Shaping a minibinder against a bacterial DUF2203 protein

The target, a bacterial DUF2203 domain-containing protein: MPPRFFTLEEANSLLPTIEALVRCLVATRQELREHQQVLGEFRARASRDGGVLPGSGIAQAKTESARLLAEIHEGVREIESRGCVVKDLDQGLVDFLARRGRGQVYLCWRLGEPEIRYWHGLEEGFAGRKPLEDDPAE

The starting binder, 71 residues long: NAIPRLIKLFKKLAEAKDEEDILKSIDEIEKVLKKVKKSGDSGGESDSSFFRIIYRFVRRRKRRLERRRRQ

A model of the two together, with the target as the first chain:
Amino acid sequence: MPPRFFTLEEANSLLPTIEALVRCLVATRQELREHQQVLGEFRARASRDGGVLPGSGIAQAKTESARLLAEIHEGVREIESRGCVVKDLDQGLVDFLARRGRGQVYLCWRLGEPEIRYWHGLEEGFAGRKPLEDDPAE
Amino acid sequence: NAIPRLIKLFKKLAEAKDEEDILKSIDEIEKVLKKVKKSGDSGGESDSSFFRIIYRFVRRRKRRLERRRRQ
């Protein structure tokens, strides 16, 4: 499928919707980690002490983990259906493909930033992002 | 129009600092979502997914907070 190109204005106008979704997904991913930590503790205790923990607790944690993972996948698809790219849910990073001169860049946004103010080359990622300096991307 | 209102309410939820304010914000969001469901107007397919994701999230967070208060 052809990629969508954003102007700075288009990306910023979508940003409130993207931010709401990213906040949900970041929290959901943290909740998933909590269930995975519980499962790890059960495995460690069963292996070390020979003790048996209630099977319903393990089954519930597995079921909730699967549900949360499916919801995370759904949320990422919802964000990306608008043409942007989820780069890192742990940091809340979303990129918007844009034109700059004859080339292509990503307009780069992180959860908590009030608007898009940075860009980076396609191979550079968040660590290489640079200020827009009020130059609109096409 | 439900989407801009939900976005404002969700920002308010994200800024809430104690459990009472969090539950109050969730209740406001739920009221808007119930209105959207009763009208049957979700504003399109992608908007329908947006509402579903927000609804599941706030309902789950509410249940977690209520469990903590009982323990």

The site lies on the target's helices. It has a largely nonpolar patch (P16, T17, A20, L21, C24, A27), with R23 alongside and glutamates nearby (E19, E31, E34, E71, E74, E78). The binder meets it with helices 1 and 3. All structures and binding outcomes here come from computation, not measurement. Each mutant is made from and compared with the working design, the best so far.

1. What do R52Q, I53R and F57M do together? In helix 3, R52 forms a salt bridge with target E74, I53 touches target L21, E74 and E78, and F57 rests on target C24 and A27. Prediction: The mutant ranks far lower, with no reliable bound structure. Putting a charge beside L21 while removing an aromatic ring may spoil the nonpolar contact, though no substitution is tested alone.

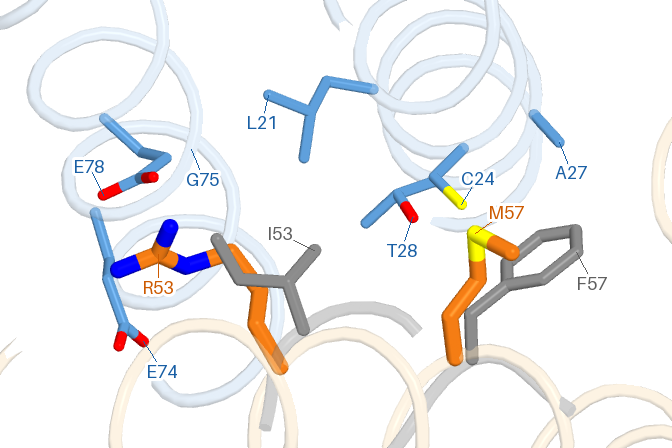
I53R and F57M near target L21, C24 and A27, overlaid on the earlier pose, with old side chains gray, new ones orange and target residues blue. Only one of the repeated predictions is pictured each time, with dashes for its possible hydrogen bonds; the text goes by what most predictions agree on, which may be fewer bonds.

2. How does the binder take F10Y, S46H, F50I and R56Y? F10 touches target A20, R23 and C24; S46 grazes target E78 and R82; F50 covers target T17, A20 and L21; R56 lies against target E71 and pairs with E74. Prediction: Computed binding goes down sharply, and the placement becomes uncertain. Losing R56's charge beside the glutamates is one possible cause.

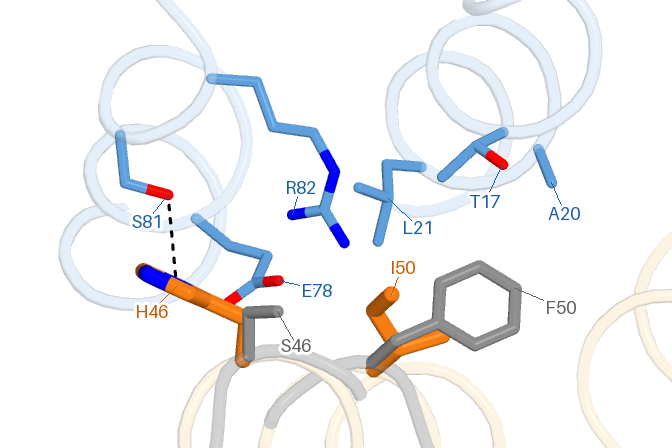
F50I and S46H near target L21, E78 and R82.

3. What about F10V alone, at the helix 1 position facing target A20, R23 and C24? Prediction: This mutant is expected to be a stronger binder and becomes the working design. V10 keeps only the A20 contact, while binder S49 now reaches target E78. A compact nonpolar side chain may let the helices settle better than the bulky ring does.

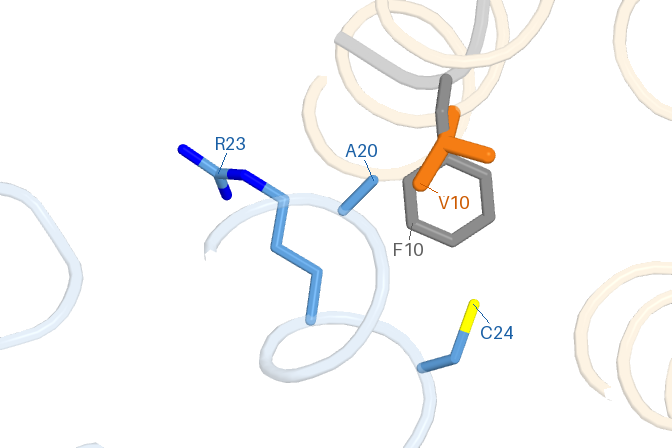
F10V beside target A20, R23 and C24.

4. Where do I7A, A14S and R59K lead? I7 touches target P16 and T17, A14 touches target R23, and R59 has no lasting partner. Prediction: The mutant ranks higher, and all three substitutions are carried forward. A7 retains P16, S14 adds a hydrogen bond to R23, and K59 stays free. Binder I3, K11 and D47 gain contacts with target T17, R23 and R82, respectively, while S49 leaves E78. The new hydrogen bond and reduced bulk may both help, but their shares are unknown.

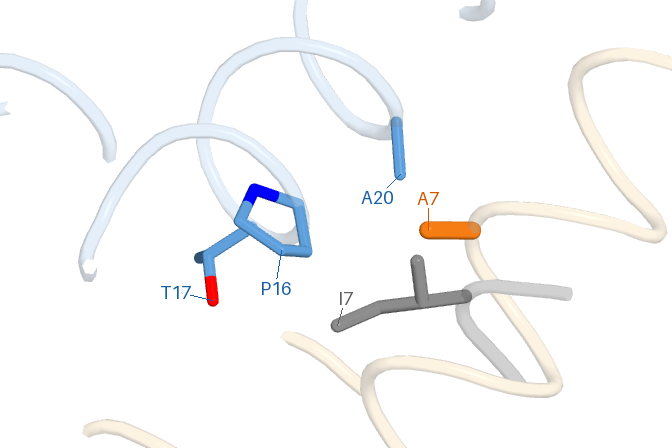
I7A beside target P16, T17 and A20.

5. Does K11R matter, given that K11 lies against target R23, a like charge? Prediction: Computed binding is about the same, so K11 stays. R11 forms a salt bridge with target E19, and binder R56 gains one with target E71. R11 is still close to R23, however, and that repulsion may limit any benefit.

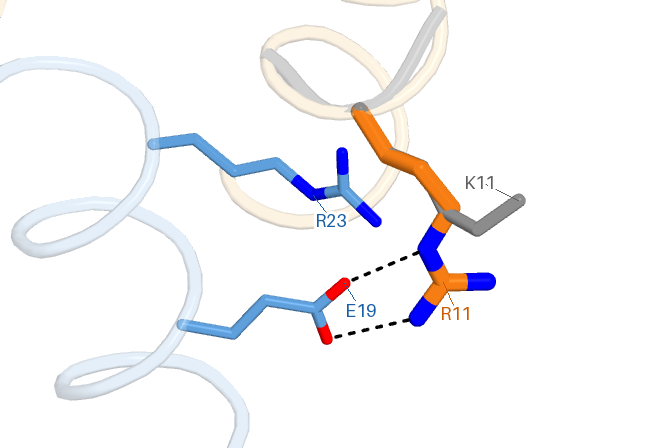
K11R with target E19 and R23.

6. What follows from E15S, D47V, F57H and R64E? E15 brushes target R23, D47 pairs with target R82, F57 covers target C24 and A27, and R64 bridges to target E31 and E34. Prediction: Predicted affinity decreases. S15, V47 and E64 make no stable contact, and H57 keeps only C24. Binder V10, I53 and R60 also lose contacts. Reversing a charge beside the target's glutamates plausibly hurts, as may the smaller, more polar ring at 57.

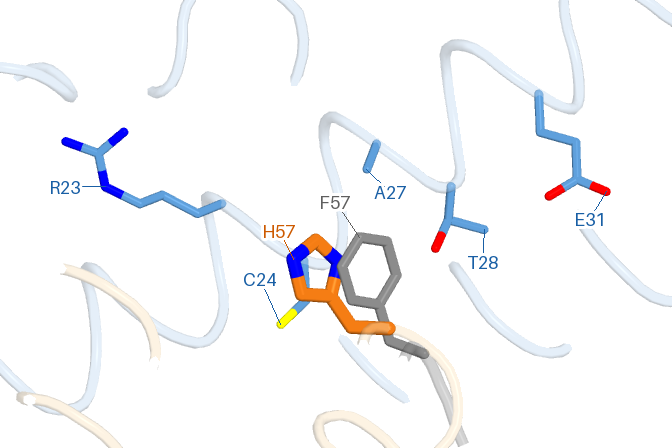
F57H near target C24 and A27.

7. How do V10A, I53V and F57M fare? V10 now touches target A20 and R23, I53 meets target L21, E74 and E78, and F57 meets target C24 and A27. Prediction: The mutant is expected to be a much weaker binder. A10 hardly reaches A20, V53 shifts to L21 and C24, and M57 loses A27. Binder K11 trades target R23 for E19, while F50 and R60 lose nonpolar contacts. Trimming these side chains together probably leaves the interface underfilled.

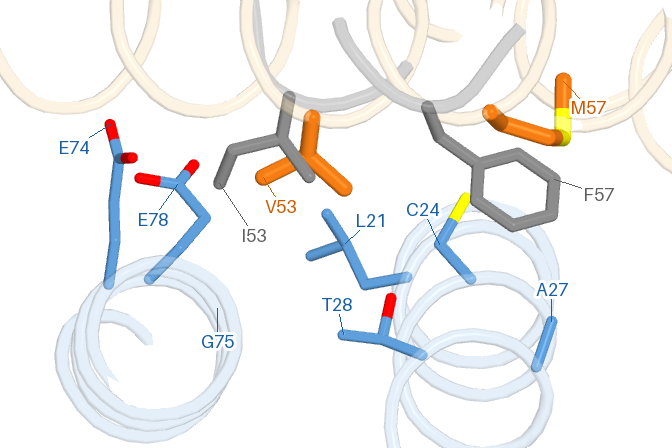
I53V and F57M near target L21, C24 and A27.

8. What happens with K11R, S46P and R56K? K11 adjoins target R23, S46 skims target E78 and R82, and R56 touches target E71 and pairs with E74. Prediction: The ranking is essentially unchanged, and none is kept. R11 again finds target E19, P46 has no regular partner, and K56 keeps the E74 salt bridge but loses E71. A positive charge may be most of what position 56 needs.

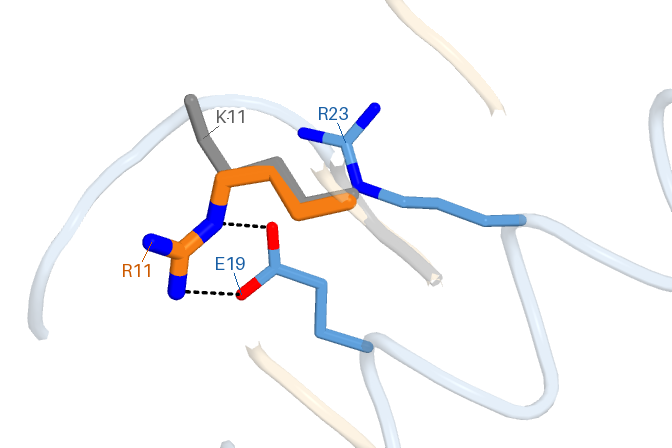
K11R beside target E19 and R23.

9. What is the effect of A7V, E15T and R60Y? A7 touches target P16, and E15 brushes target R23. R60 hydrogen-bonds to target T28, pairs with E31 and E71, touches L68 and sits near the positive R67. Prediction: Predicted affinity holds about level, so the working design stands. V7 adds target A20, and T15 still only brushes R23. Y60 lies against target A27 and E31 and hydrogen-bonds to E34. Other contacts shift both ways, and the new packing may offset the lost salt bridges.

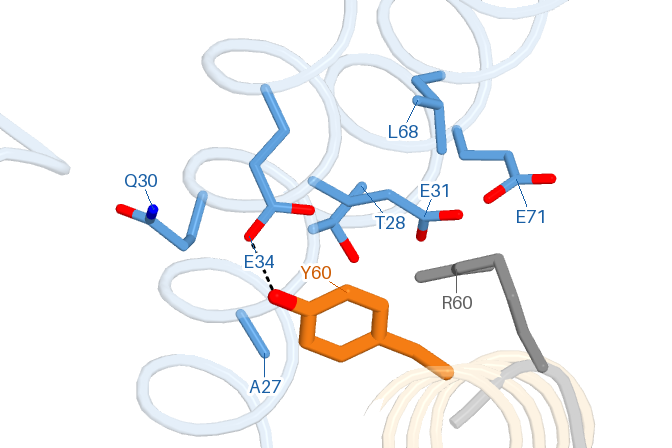
R60Y among target A27, T28, E31, E34 and E71.

10. And V10T, I54P, R60V and R64Y? V10 touches target A20 and R23, I54 touches A20, and the two arginines share salt bridges to target E31, E34 and E71. Prediction: Computed binding goes down steeply, and no dependable complex emerges. Proline tends to break a helix, and the acidic patch loses its partners at 60 and 64; either could be responsible.

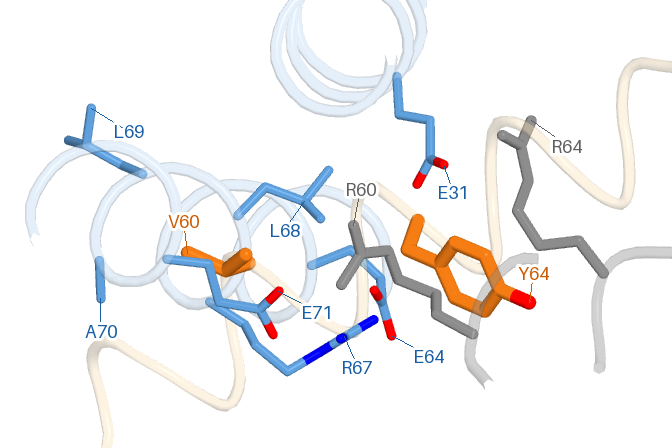
R60V and R64Y near target E31, L68 and E71, overlaid on the earlier pose.

11. What comes of K11R, E15G, R52K and R56K? K11 contacts target R23, E15 only grazes it, and R52 and R56 both pair with target E74. Prediction: The mutant ranks about the same and is set aside. R11 bridges to target E19, G15 and K52 have no stable contacts, and binder S14 loses its hydrogen bond to R23. K56 still holds E74, which suggests that R52's salt bridge is dispensable.

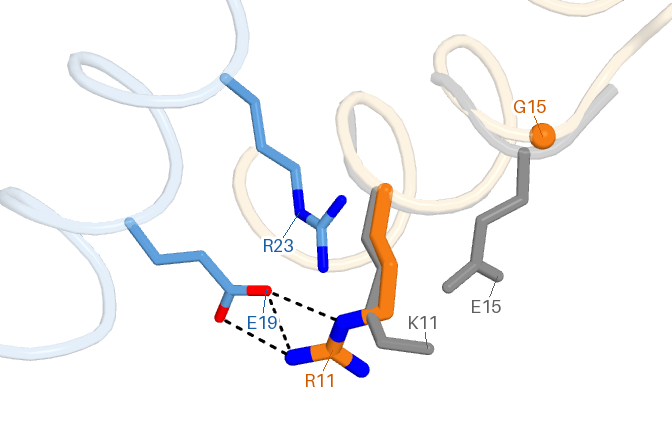
K11R and E15G near target E19 and R23.

12. What does S46W do, where serine only skims target E78 and R82? Prediction: Computed binding hardly moves, and S46 remains. W46 finds no lasting partner. Binder I3 and S49 gain contacts with target P16 and E78, while D47 and R52 lose their salt bridges. Position 46 seems too peripheral for a large ring to add much.

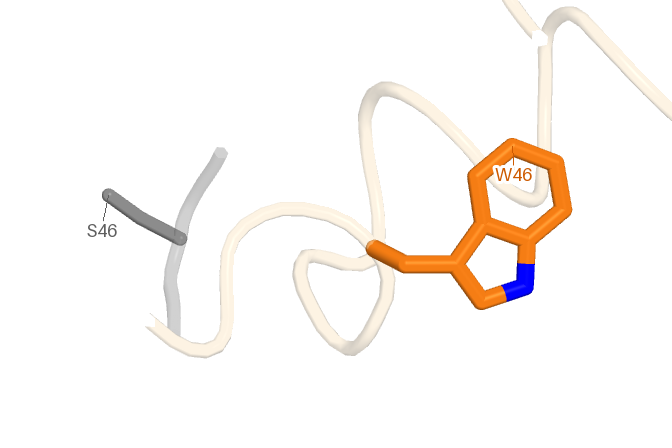
S46W, with the old binder overlaid on the new pose and no target residue close enough to draw.

13. How does V10D compare with the valine, which touches target A20 and R23? Prediction: The mutant ranks lower. D10 keeps A20 and forms a salt bridge with R23, but binder K11 and S14 lose their hold on that arginine. Despite new contacts from binder S49 and I53, stripping water from a carboxylate beside nonpolar A20 probably costs more than the pairing returns.

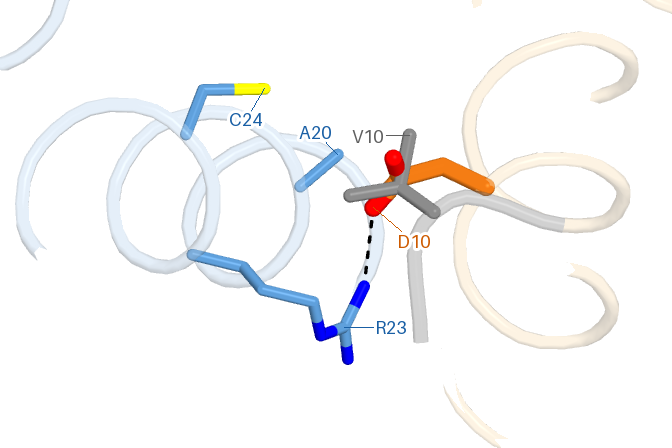
V10D beside target A20, R23 and C24.

14. What about S46D, F50D and F57H? S46 lies at the edge near target E78 and R82, F50 covers target T17, A20 and L21, and F57 covers target C24 and A27. Prediction: This is expected to be a weaker binder. D50 keeps L21 and pairs with R82, which binder D47 gives up, but both new aspartates sit near the negative E78. H57 again loses A27. Repulsion and poorer nonpolar cover are the likely costs.

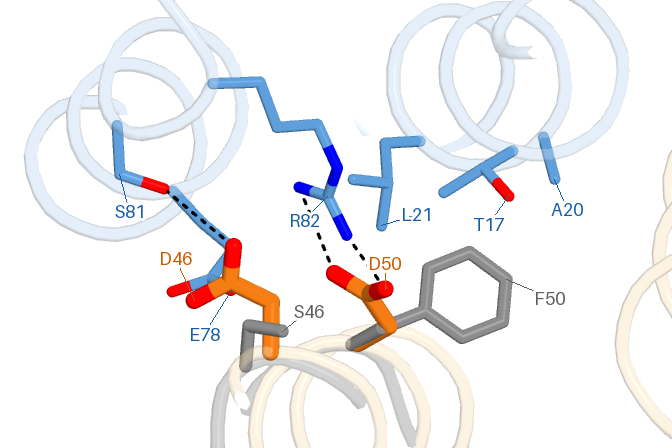
F50D and S46D near target L21, E78 and R82.

15. Where do K11R, S49R, F50V and L65T take the binder? K11 adjoins target R23, S49 grazes target E78, F50 covers target T17, A20 and L21, and L65 has no steady partner. Prediction: Predicted affinity increases, and this mutant becomes the working design. R11 pairs with target E19, R49 lies along E78 and forms a salt bridge, V50 touches L21 and E78, and T65 stays free. Binder I3 gains target P16, while V10 loses A20 and D47 loses R82. Since K11R alone was neutral, the changes around E78 may matter more.

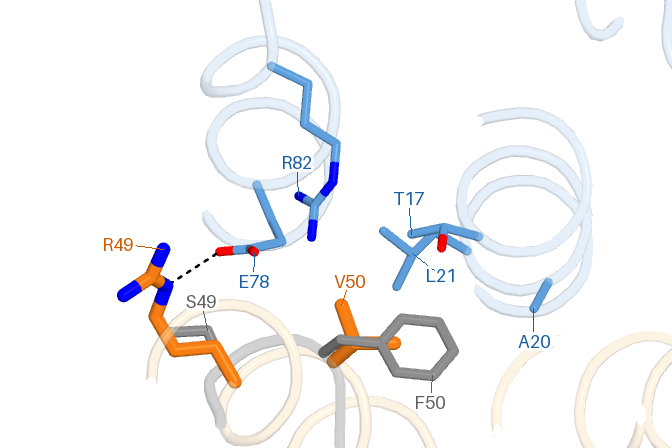
F50V and S49R near target L21, E78 and R82.

16. What does R49Q change, given that R49 both lies along target E78 and pairs with it? Prediction: The mutant ranks about level, and R49 is retained. Q49 keeps the contact without the salt bridge. The charge therefore seems to add little here, and a long polar side chain may suffice.

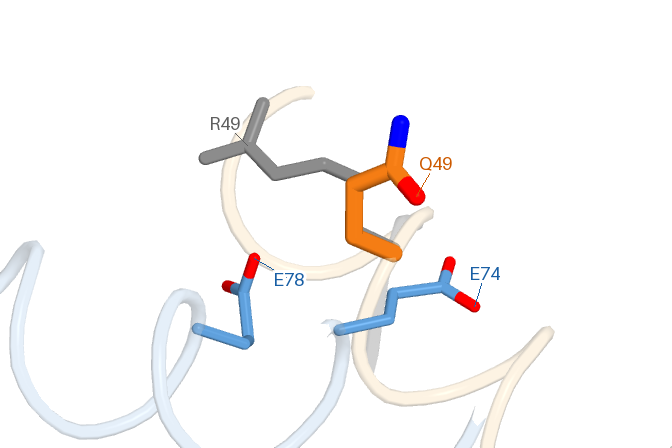
R49Q with target E74 and E78.

17. What results from R49W, I54L, R56Y and R64I? R49 pairs with target E78, I54 lightly touches target A20 and C24, R56 bridges to target E71 and E74, and R64 to target E31 and E34. Prediction: The mutant is expected to be a far weaker binder, and its position on the target is unresolved. Stripping several positive charges from a helix that faces glutamates is the likely cause.

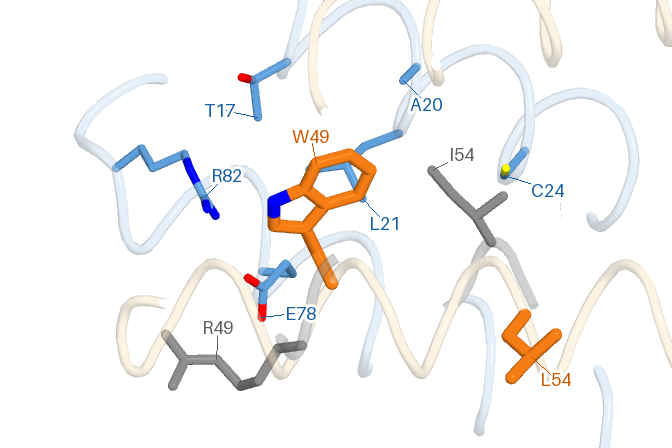
R49W and I54L near target A20, C24 and E78.

18. How do I3R, V50F and R60Y play out? I3 touches target P16 and T17, V50 touches target L21 and E78, and R60 engages target T28, E31, L68 and E71. Prediction: Computed binding goes down, so the working design stays. R3 loses its packing and approaches the positive target R82. F50 touches T17 and L21, Y60 again meets A27, E31 and E34, and binder R64 loses E31. R60Y appeared in a neutral mutant earlier, so suspicion falls more on I3R or V50F, without settling the matter.

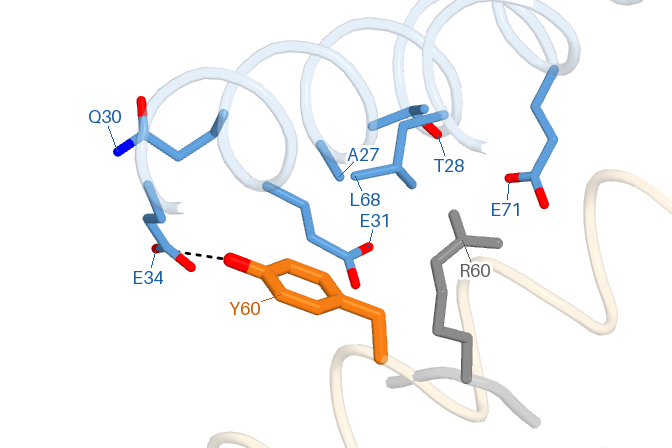
R60Y near target A27, E31 and E34.

The best design overall is mutant 15, which carries I7A, F10V, K11R, A14S, S49R, F50V, R59K and L65T. It ranks far higher than the start, and its interface is modelled with confidence.

Its sequence: NAIPRLAKLVRKLSEAKDEEDILKSIDEIEKVLKKVKKSGDSGGESDSRVFRIIYRFVKRRKRRTERRRRQ

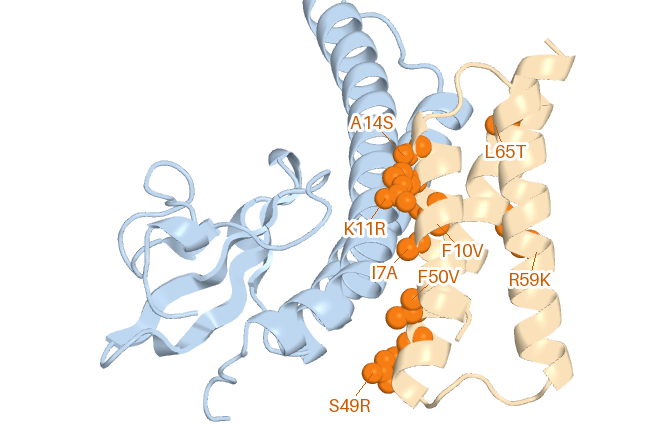
The final complex, with the target pale blue, the binder pale orange and side chains that differ from the start as orange spheres.

What does this target want from a binder? On helix 1, the predictions favor compact side chains: nonpolar I3 and A7 at target P16 and T17, and valine at 10, where it outranks both phenylalanine and aspartate. S14 offers a hydrogen bond to target R23, and R11 pairs with target E19, though lysine ranks about as well.

On helix 3, they favor nonpolar V50, I53 and F57 over target L21, C24 and A27; every mutant replacing I53 or F57 ranks lower, although always with other substitutions present. Around these, they favor positive side chains facing the glutamates: arginine or lysine at 56 for target E74, R60 for E31 and E71, and R64 for E31 and E34. Tyrosine can be tolerated at 60, and arginine or glutamine suits 49.

The predictions argue against charges on the nonpolar patch, acidic residues facing the glutamates, shrinking several central side chains together and removing several of helix 3's positive charges at once. An added salt bridge does not by itself guarantee better computed binding.